Side-chain replacements in a minibinder against a Prosopis alba terpene synthase

The starting design is a 94-residue minibinder that lays two helices against the terpene synthase 10-like protein of Prosopis alba, of which the sequence here may be one domain.

Target sequence: MVENFIETVGMAFQPQFGYFRRVVSKVHGMITIIDDIYDVHGSLEELILFTEVVNRWDINAMDELPDCMKISFLALNNFVNEVAFDFPKENGRNIIPHIKKVWADLCKSYLVEARWCKLP

Starting design: DDDDDDDDDDDEDIEELRKIFKPQLRYLRAILVALLILIIFLESYIEYIKDDDDVSEEEKEEAKEMVDEMKKLHNKLMDEYGDLVEEFKKKLNQ

The predicted pose of the binder on its target:
């Protein structure tokens, strides 16, 4: 249902339809990677650090992350840059901070869930 | 004593609940993130065409209506996500 709606919207703005489909596909891949981080990898302390690195977008702190989390953050950073690359800058709108916030909020919700599943 | 036995098995019960809820949470999260990014793109597109005389006023209005419908869908799915999280949280406390 929602995926069909997104495709219909993309077709209405045909010059960007292929772009939107690539973005949706990359979003799905990134969520799979991030979901695995919070489900399978890392102690709670490592998950807290990963969430803070994403929240602040702190490239300088990523070297303290386990390799799988460091690779995942680099992939996320590449996603944000690729998505923004073709965006028209003539209207003065900068979408990068808004996209970064979407990913930061997602990671925070994963961390909250991880804390709940781990009984006190 | 039976109550203590249930408490001792909480890790296995939590894992069963995660198996039930995690696929639904993951699916909704993917849709919500994709919708948010698409809304960001369409709002920026609307601003880009705002002063473009080659785009009719009807086309500009249709784009705004489409964003409004997408925001309504996002809000509805956020409510469903919130309900699912609350249901998960309640079952974890049982």

The binder's first helix supplies most of the interface. Its Arg18, Lys22, Arg26 and Arg29 face an acidic patch formed by the target's Asp35, Asp39 and Glu113, while its stretch from Val33 to Leu42 rests on a largely hydrophobic surface. The second helix touches the target near Val2 and Phe5 and again around Trp116. All structures and effects on binding described here are computed, not measured. Each variant is compared with the parent sequence, meaning the best design up to that point.

With R26K, the predicted affinity of the binder for the target rises. Arg26 forms salt bridges with the target's Asp35 and Asp39, whereas the lysine lies along Ile31, Thr32 and Asp35 and hydrogen-bonds to Thr32. The slimmer side chain may fit this spot better, even at the cost of those charge pairs. This variant becomes the parent sequence.

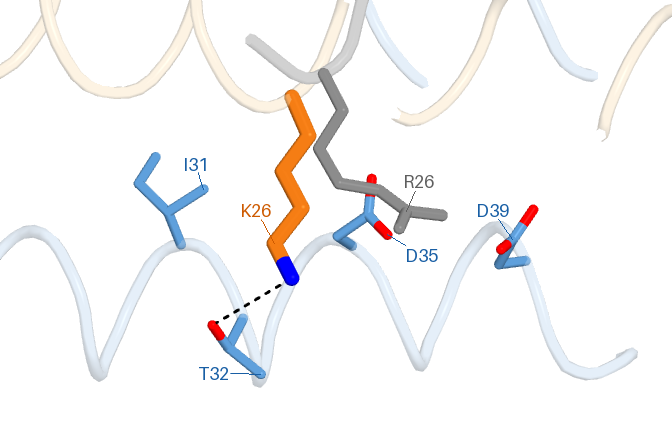
R26K beside the target's Ile31, Thr32, Asp35 and Asp39, with the old side chain in gray, the new one in orange and target residues in blue. Throughout, dashed lines are the polar contacts of just the one model drawn; the text follows the consensus of the predictions, so the two can differ.

In predicted binding, the R29I variant is severely impaired. Arg29 rests against the target's Leu106 and Tyr110 and pairs with Glu113; with isoleucine, the binder has no reliable placement. A short, branched side chain presumably cannot replace arginine's combination of reach and charge.

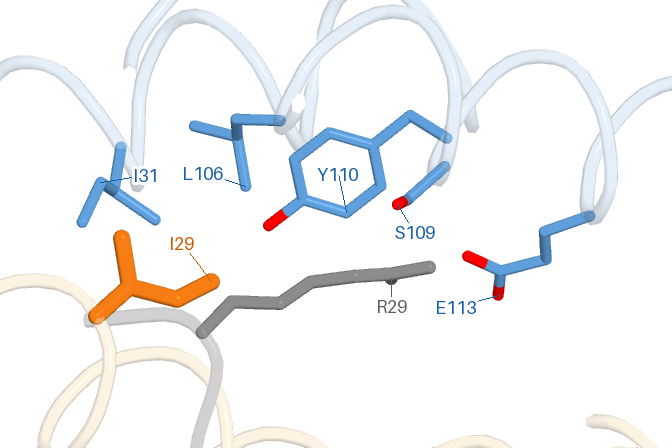
R29I with the target's Ile31, Leu106, Ser109, Tyr110 and Glu113.

Making R29N and V85F in the binder greatly weakens modelled binding. Asn29 hydrogen-bonds to the target's Tyr110 but gives up the Leu106 contact and the Glu113 salt bridge. Phe85 keeps valine's contact with the target's Trp116 and also reaches Glu113. The missing salt bridge is a plausible cause, though either replacement could contribute.

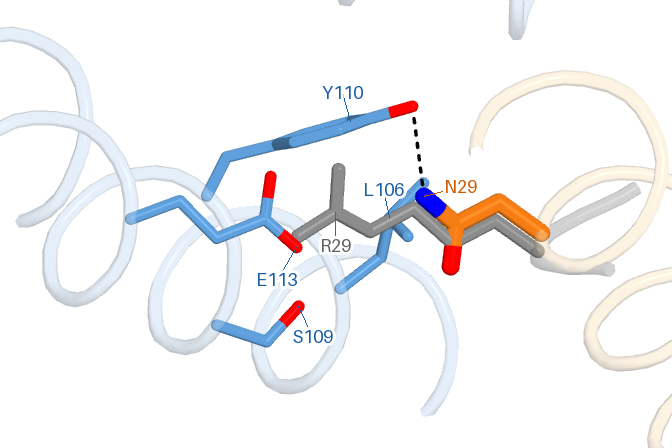
R29N with the target's Leu106, Ser109, Tyr110 and Glu113.

For the variant with I37F and L92F, the computed result is a large loss relative to the parent sequence. Phe37 extends beyond the target's Phe79 to Val27, Ile99, Val102 and Trp103, and Phe92 adds Cys117 to its Trp116 contact. However, the binder's Val33 loses Trp103 and its Ile40 loses Ile99, suggesting that the added bulk displaces neighbours.

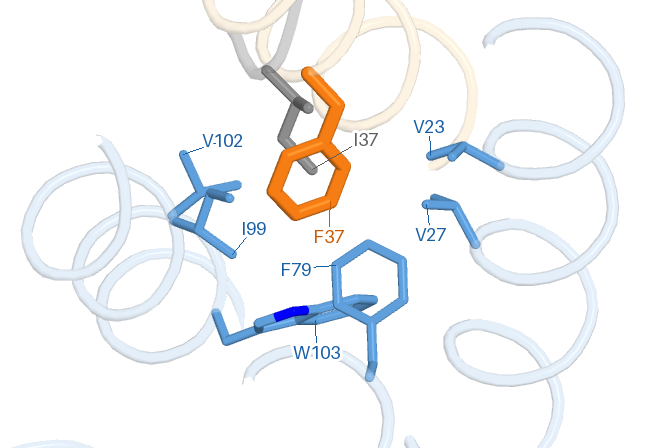
I37F among the target's Val23, Val27, Phe79, Ile99, Val102 and Trp103.

If V33L is made, the binder is expected to bind much worse. Val33 nestles among the target's Val27, Ile31, Val102, Trp103 and Leu106. Leucine keeps all but Val27, while the binder's Lys22 loses its salt bridge to Glu113. The pocket appears sized for valine, so even one extra carbon may disturb the seating of the helix.

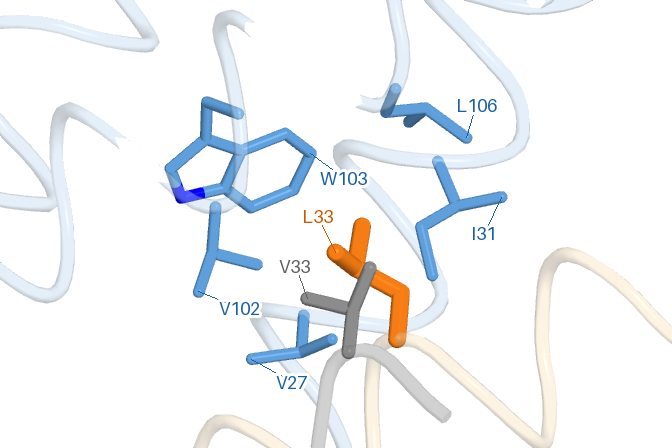
V33L among the target's Val27, Ile31, Val102, Trp103 and Leu106.

The predicted outcome of A34I with L36V is essentially no change. Ile34 adds the target's Phe5 and Val27 to alanine's Val24 contact, and Val36 meets Val102 as leucine does. The hydrogen bond from the binder's Lys26 to Thr32 disappears, so that bond seems dispensable or compensated. The parent sequence is retained.

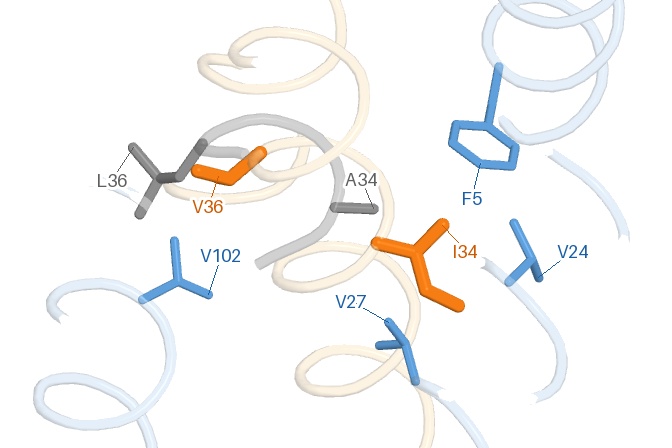
A34I and L36V with the target's Phe5, Val24, Val27 and Val102.

With R29L and Y48Q, predicted affinity falls sharply. The binder shifts, and Leu29 meets the target's Ile31, Val102 and Leu106, leaving Tyr110 and Glu113. Gln48 finds no lasting partner, whereas tyrosine lies against the target's Glu90 and Asn91. Salt bridges form elsewhere, but apparently do not make up for these losses.

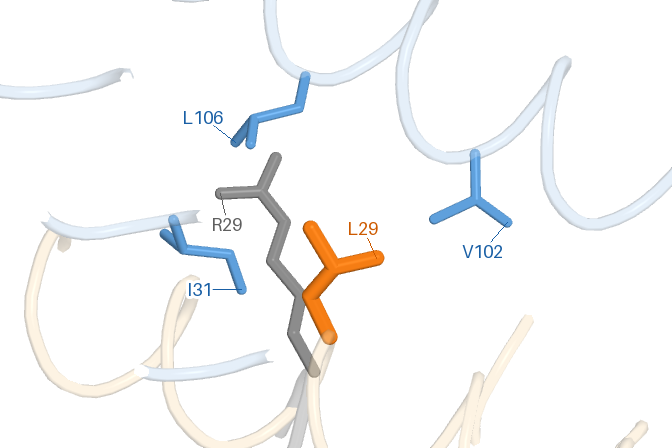
R29L with the target's Ile31, Val102 and Leu106, the old binder superimposed on the new pose.

In modelled binding, the variant with Y27S and S44A is about level with the parent sequence. Ser27 gives up tyrosine's contact with the target's Val2 and only grazes Met1. Ala44 brushes the target's Phe87, Asn91 and Ile95, where serine rests on Phe87. Neither original side chain seems essential here, and neither replacement is kept.

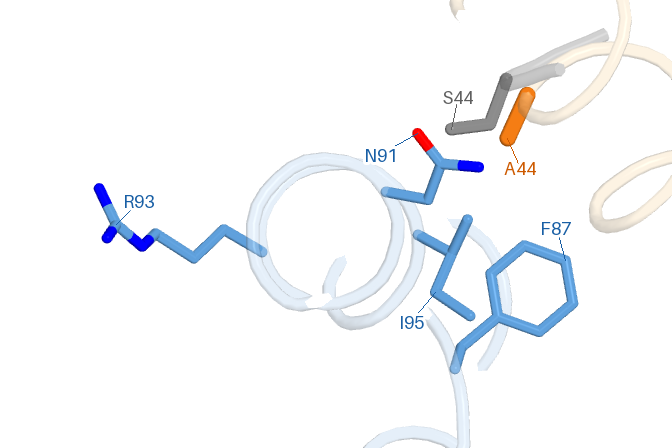
S44A with the target's Phe87, Asn91, Arg93 and Ile95.

Introducing Y27F leaves predicted binding much as it is. Phenylalanine meets the target's Val2 just as tyrosine does, so the hydroxyl appears to add little. The binder keeps Tyr27.

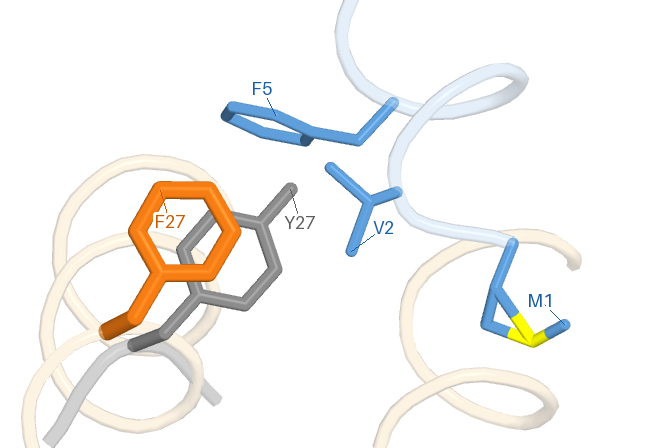
Y27F with the target's Met1, Val2 and Phe5.

For I37V with F88N, the computed result is a large loss. Val37 only skims the target's Val23 and Phe79, where isoleucine sits against Phe79, and Asn88 lacks the ring's contact with the target's Glu113. Both replacements remove hydrophobic surface, which probably loosens both helices, but their shares cannot be separated.

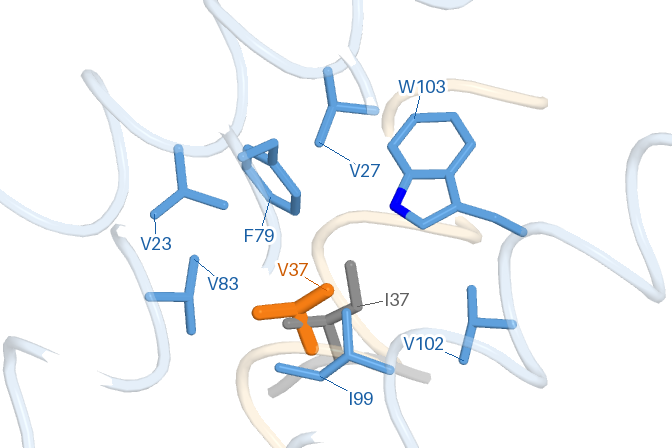
I37V among the target's Val23, Val27, Phe79, Val83, Ile99, Val102 and Trp103.

If L92P is made, the binder is expected to bind far worse. Leu92 lies against the target's Trp116, and proline makes no persistent contact. Proline also lacks the amide hydrogen used in helical bonding, so it may disturb the end of the second helix. The binder's Arg18 loses its salt bridge to Asp39 as well.

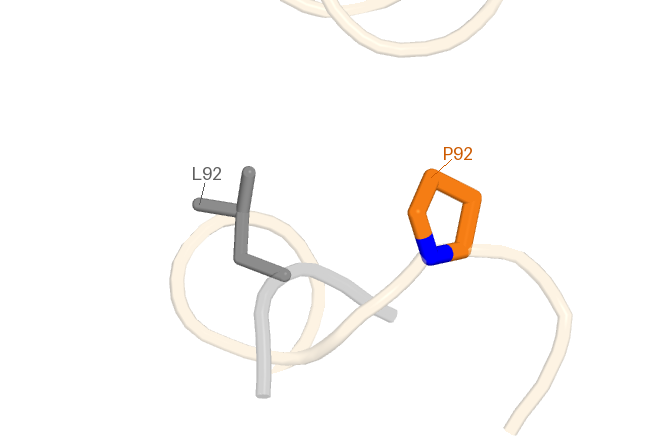
L92P, with the old binder superimposed on the new pose and no target residue near enough to draw.

The predicted outcome of A30R with F41L is an improvement. Arg30 keeps alanine's contact with the target's Ile31, adds His28 and hydrogen-bonds to Thr32, which the binder's Lys26 ceases to do. Leu41 retains the target's Val23, Val83 and Phe87 but releases Tyr19, Phe20 and Ile95. Meanwhile the binder's Ile37 gains Val102, and Leu38 gains Ile6 and Val24. The smaller residue may let the helix settle as arginine secures a polar edge, although neither is tested alone. Both join Lys26 in the parent sequence.

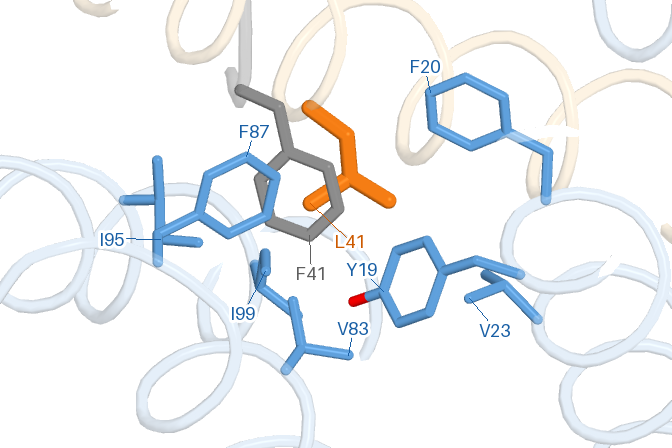
F41L among the target's Tyr19, Phe20, Val23, Val83, Phe87, Ile95 and Ile99.

With L42Y, predicted affinity stays about where it is. Either side chain meets the target's Phe13, and with tyrosine the binder's Tyr45 loses its own contact there. One ring may simply stand in for another, and Leu42 is retained.

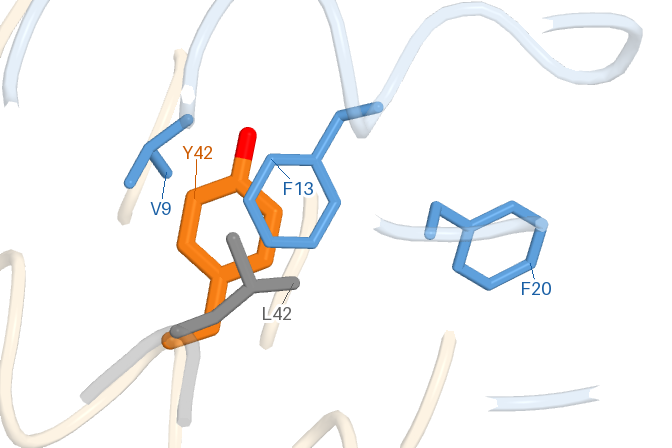
L42Y with the target's Val9, Phe13 and Phe20.

In computed binding, the E62Q variant is effectively unchanged. Neither glutamate nor glutamine consistently touches the target, so the charge probably matters little here. The replacement is not carried forward.

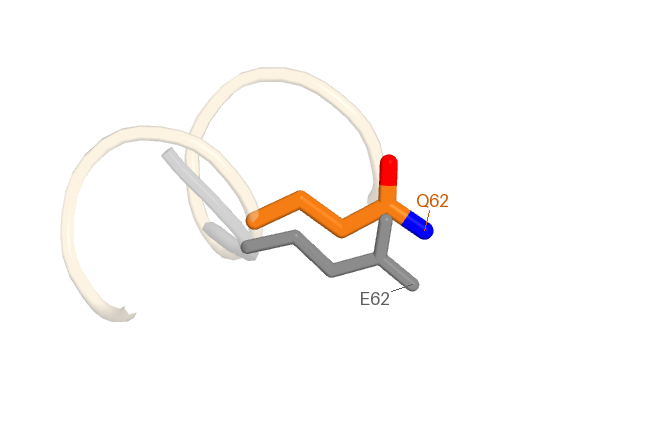
E62Q, with no target residue near enough to draw.

Making S44A and M70N weakens predicted binding. Ala44 rests on the target's Phe87, without the backbone hydrogen bond that Ser44 now makes with Asn91. Asn70 meets the target's Val9, leaving methionine's partner Phe5. Since S44A was tolerated earlier, suspicion falls on the polar asparagine in hydrophobic surroundings, though the parent sequence has since changed.

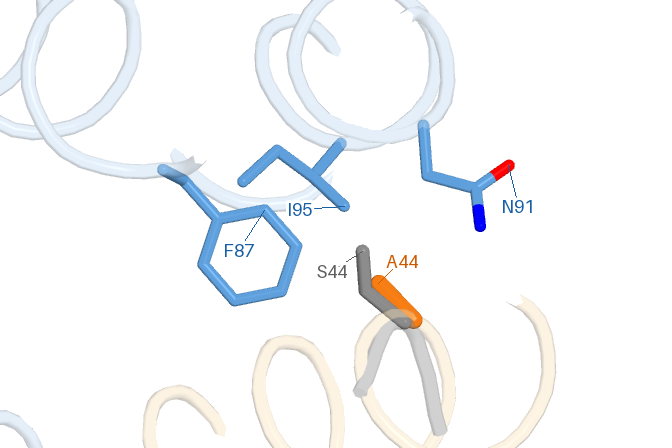
S44A with the target's Phe87, Asn91 and Ile95.

For F88L with L92F, the modelled result is a loss. Phe88 spans the target's Glu113, Trp116 and Cys117, whereas leucine reaches only Trp116, and Phe92 fails to hold Leu92's contact with that tryptophan. Moving the ring one turn along the helix seems to leave this patch less well covered.

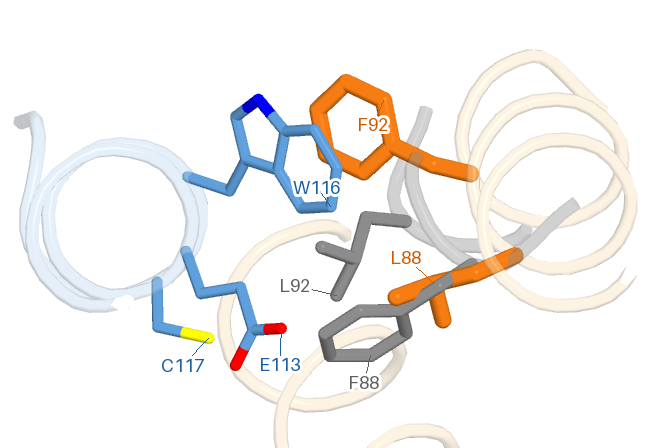
F88L and L92F with the target's Glu113, Trp116 and Cys117.

If V85W is made, the binder is predicted to bind much worse. Trp85 keeps valine's contact with the target's Trp116 and adds Glu113, but the binder's Phe88 loses Trp116. Crowding is a likely explanation, and it would also fit the earlier variant containing V85F.

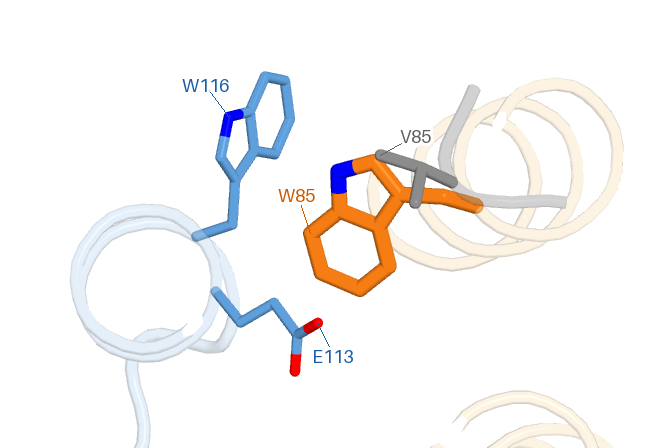
V85W with the target's Glu113 and Trp116.

The computed outcome of R29Y with L38F is a loss. Tyr29 lies against the target's Leu106, Ser109 and Tyr110 but cannot form arginine's salt bridge with Glu113. Phe38 keeps the target's Phe20 and Val24 and exchanges Ile6 for Val9 and Phe13, which the binder's Met66 and Tyr45 respectively lose. Lost charge and crowding may both contribute.

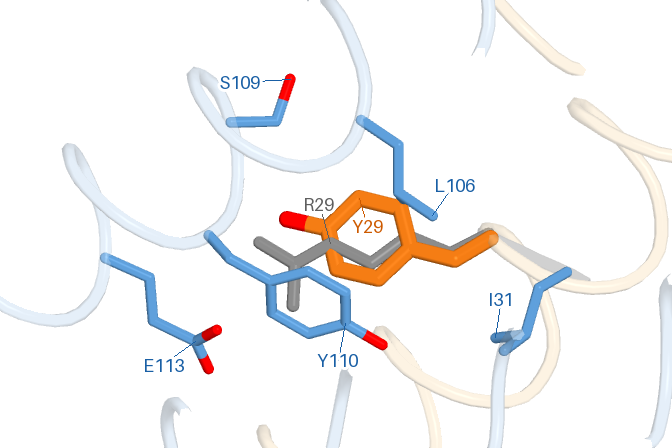
R29Y with the target's Ile31, Leu106, Ser109, Tyr110 and Glu113.

With R29N and L73R, predicted affinity falls. Asn29 retains only the target's Leu106, and Arg73 meets Thr8 in place of leucine's hydrophobic partner Val2. The effect of L73R is not isolated, but every variant lacking Arg29 fares worse, which points to a role for its pairing with Glu113.

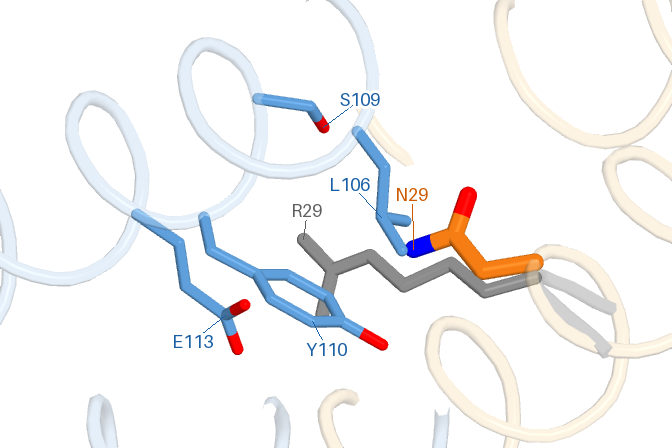
R29N with the target's Leu106, Ser109, Tyr110 and Glu113.

The best design overall carries R26K, A30R and F41L. It is predicted to bind far better than the starting design, and its interface is modelled with confidence.

Final design: DDDDDDDDDDDEDIEELRKIFKPQLKYLRRILVALLILIILLESYIEYIKDDDDVSEEEKEEAKEMVDEMKKLHNKLMDEYGDLVEEFKKKLNQ

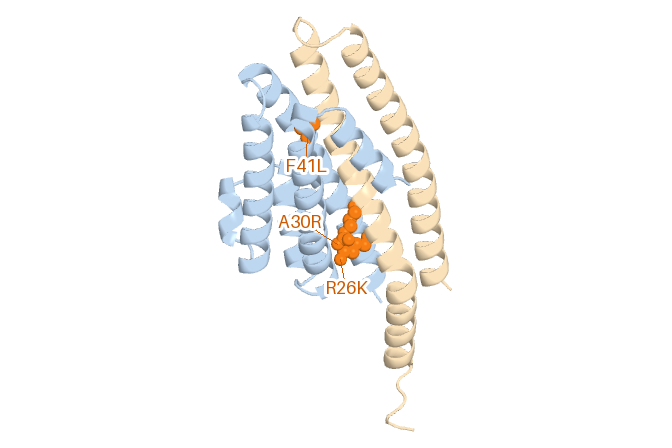
The final complex, with the target in pale blue, the binder in pale orange and side chains that differ from the start as orange spheres.

Against this target, the predictions favor a binder helix with a basic stretch followed by a closely fitted hydrophobic one. The binder's Arg18 and Lys22 complement the acidic patch of Asp35, Asp39 and Glu113, and Arg29 is the best-supported requirement, lying along Leu106 and Tyr110 while pairing with Glu113. Lysine is preferred to arginine at binder position 26, and Arg30 and Leu41 are favored as a pair. In the hydrophobic centre, the target's pocket around Val102 and Trp103 suits valine at binder position 33, with Ile37 and Leu38 best left at their present size on the evidence of combined replacements.

On the binder's second helix, the predictions favor compact Val85, aromatic Phe88 and Leu92 around the target's Trp116 and, more tentatively, hydrophobic Met70 and Leu73 against its Phe5 and Val2. Binder positions 27, 34, 36, 42 and 62 appear more forgiving. The changes to avoid are removing the charge at position 29, enlarging position 33 or 85, and placing proline at position 92. Additional contacts alone are a poor guide, because a larger side chain often gains them as its neighbours lose theirs.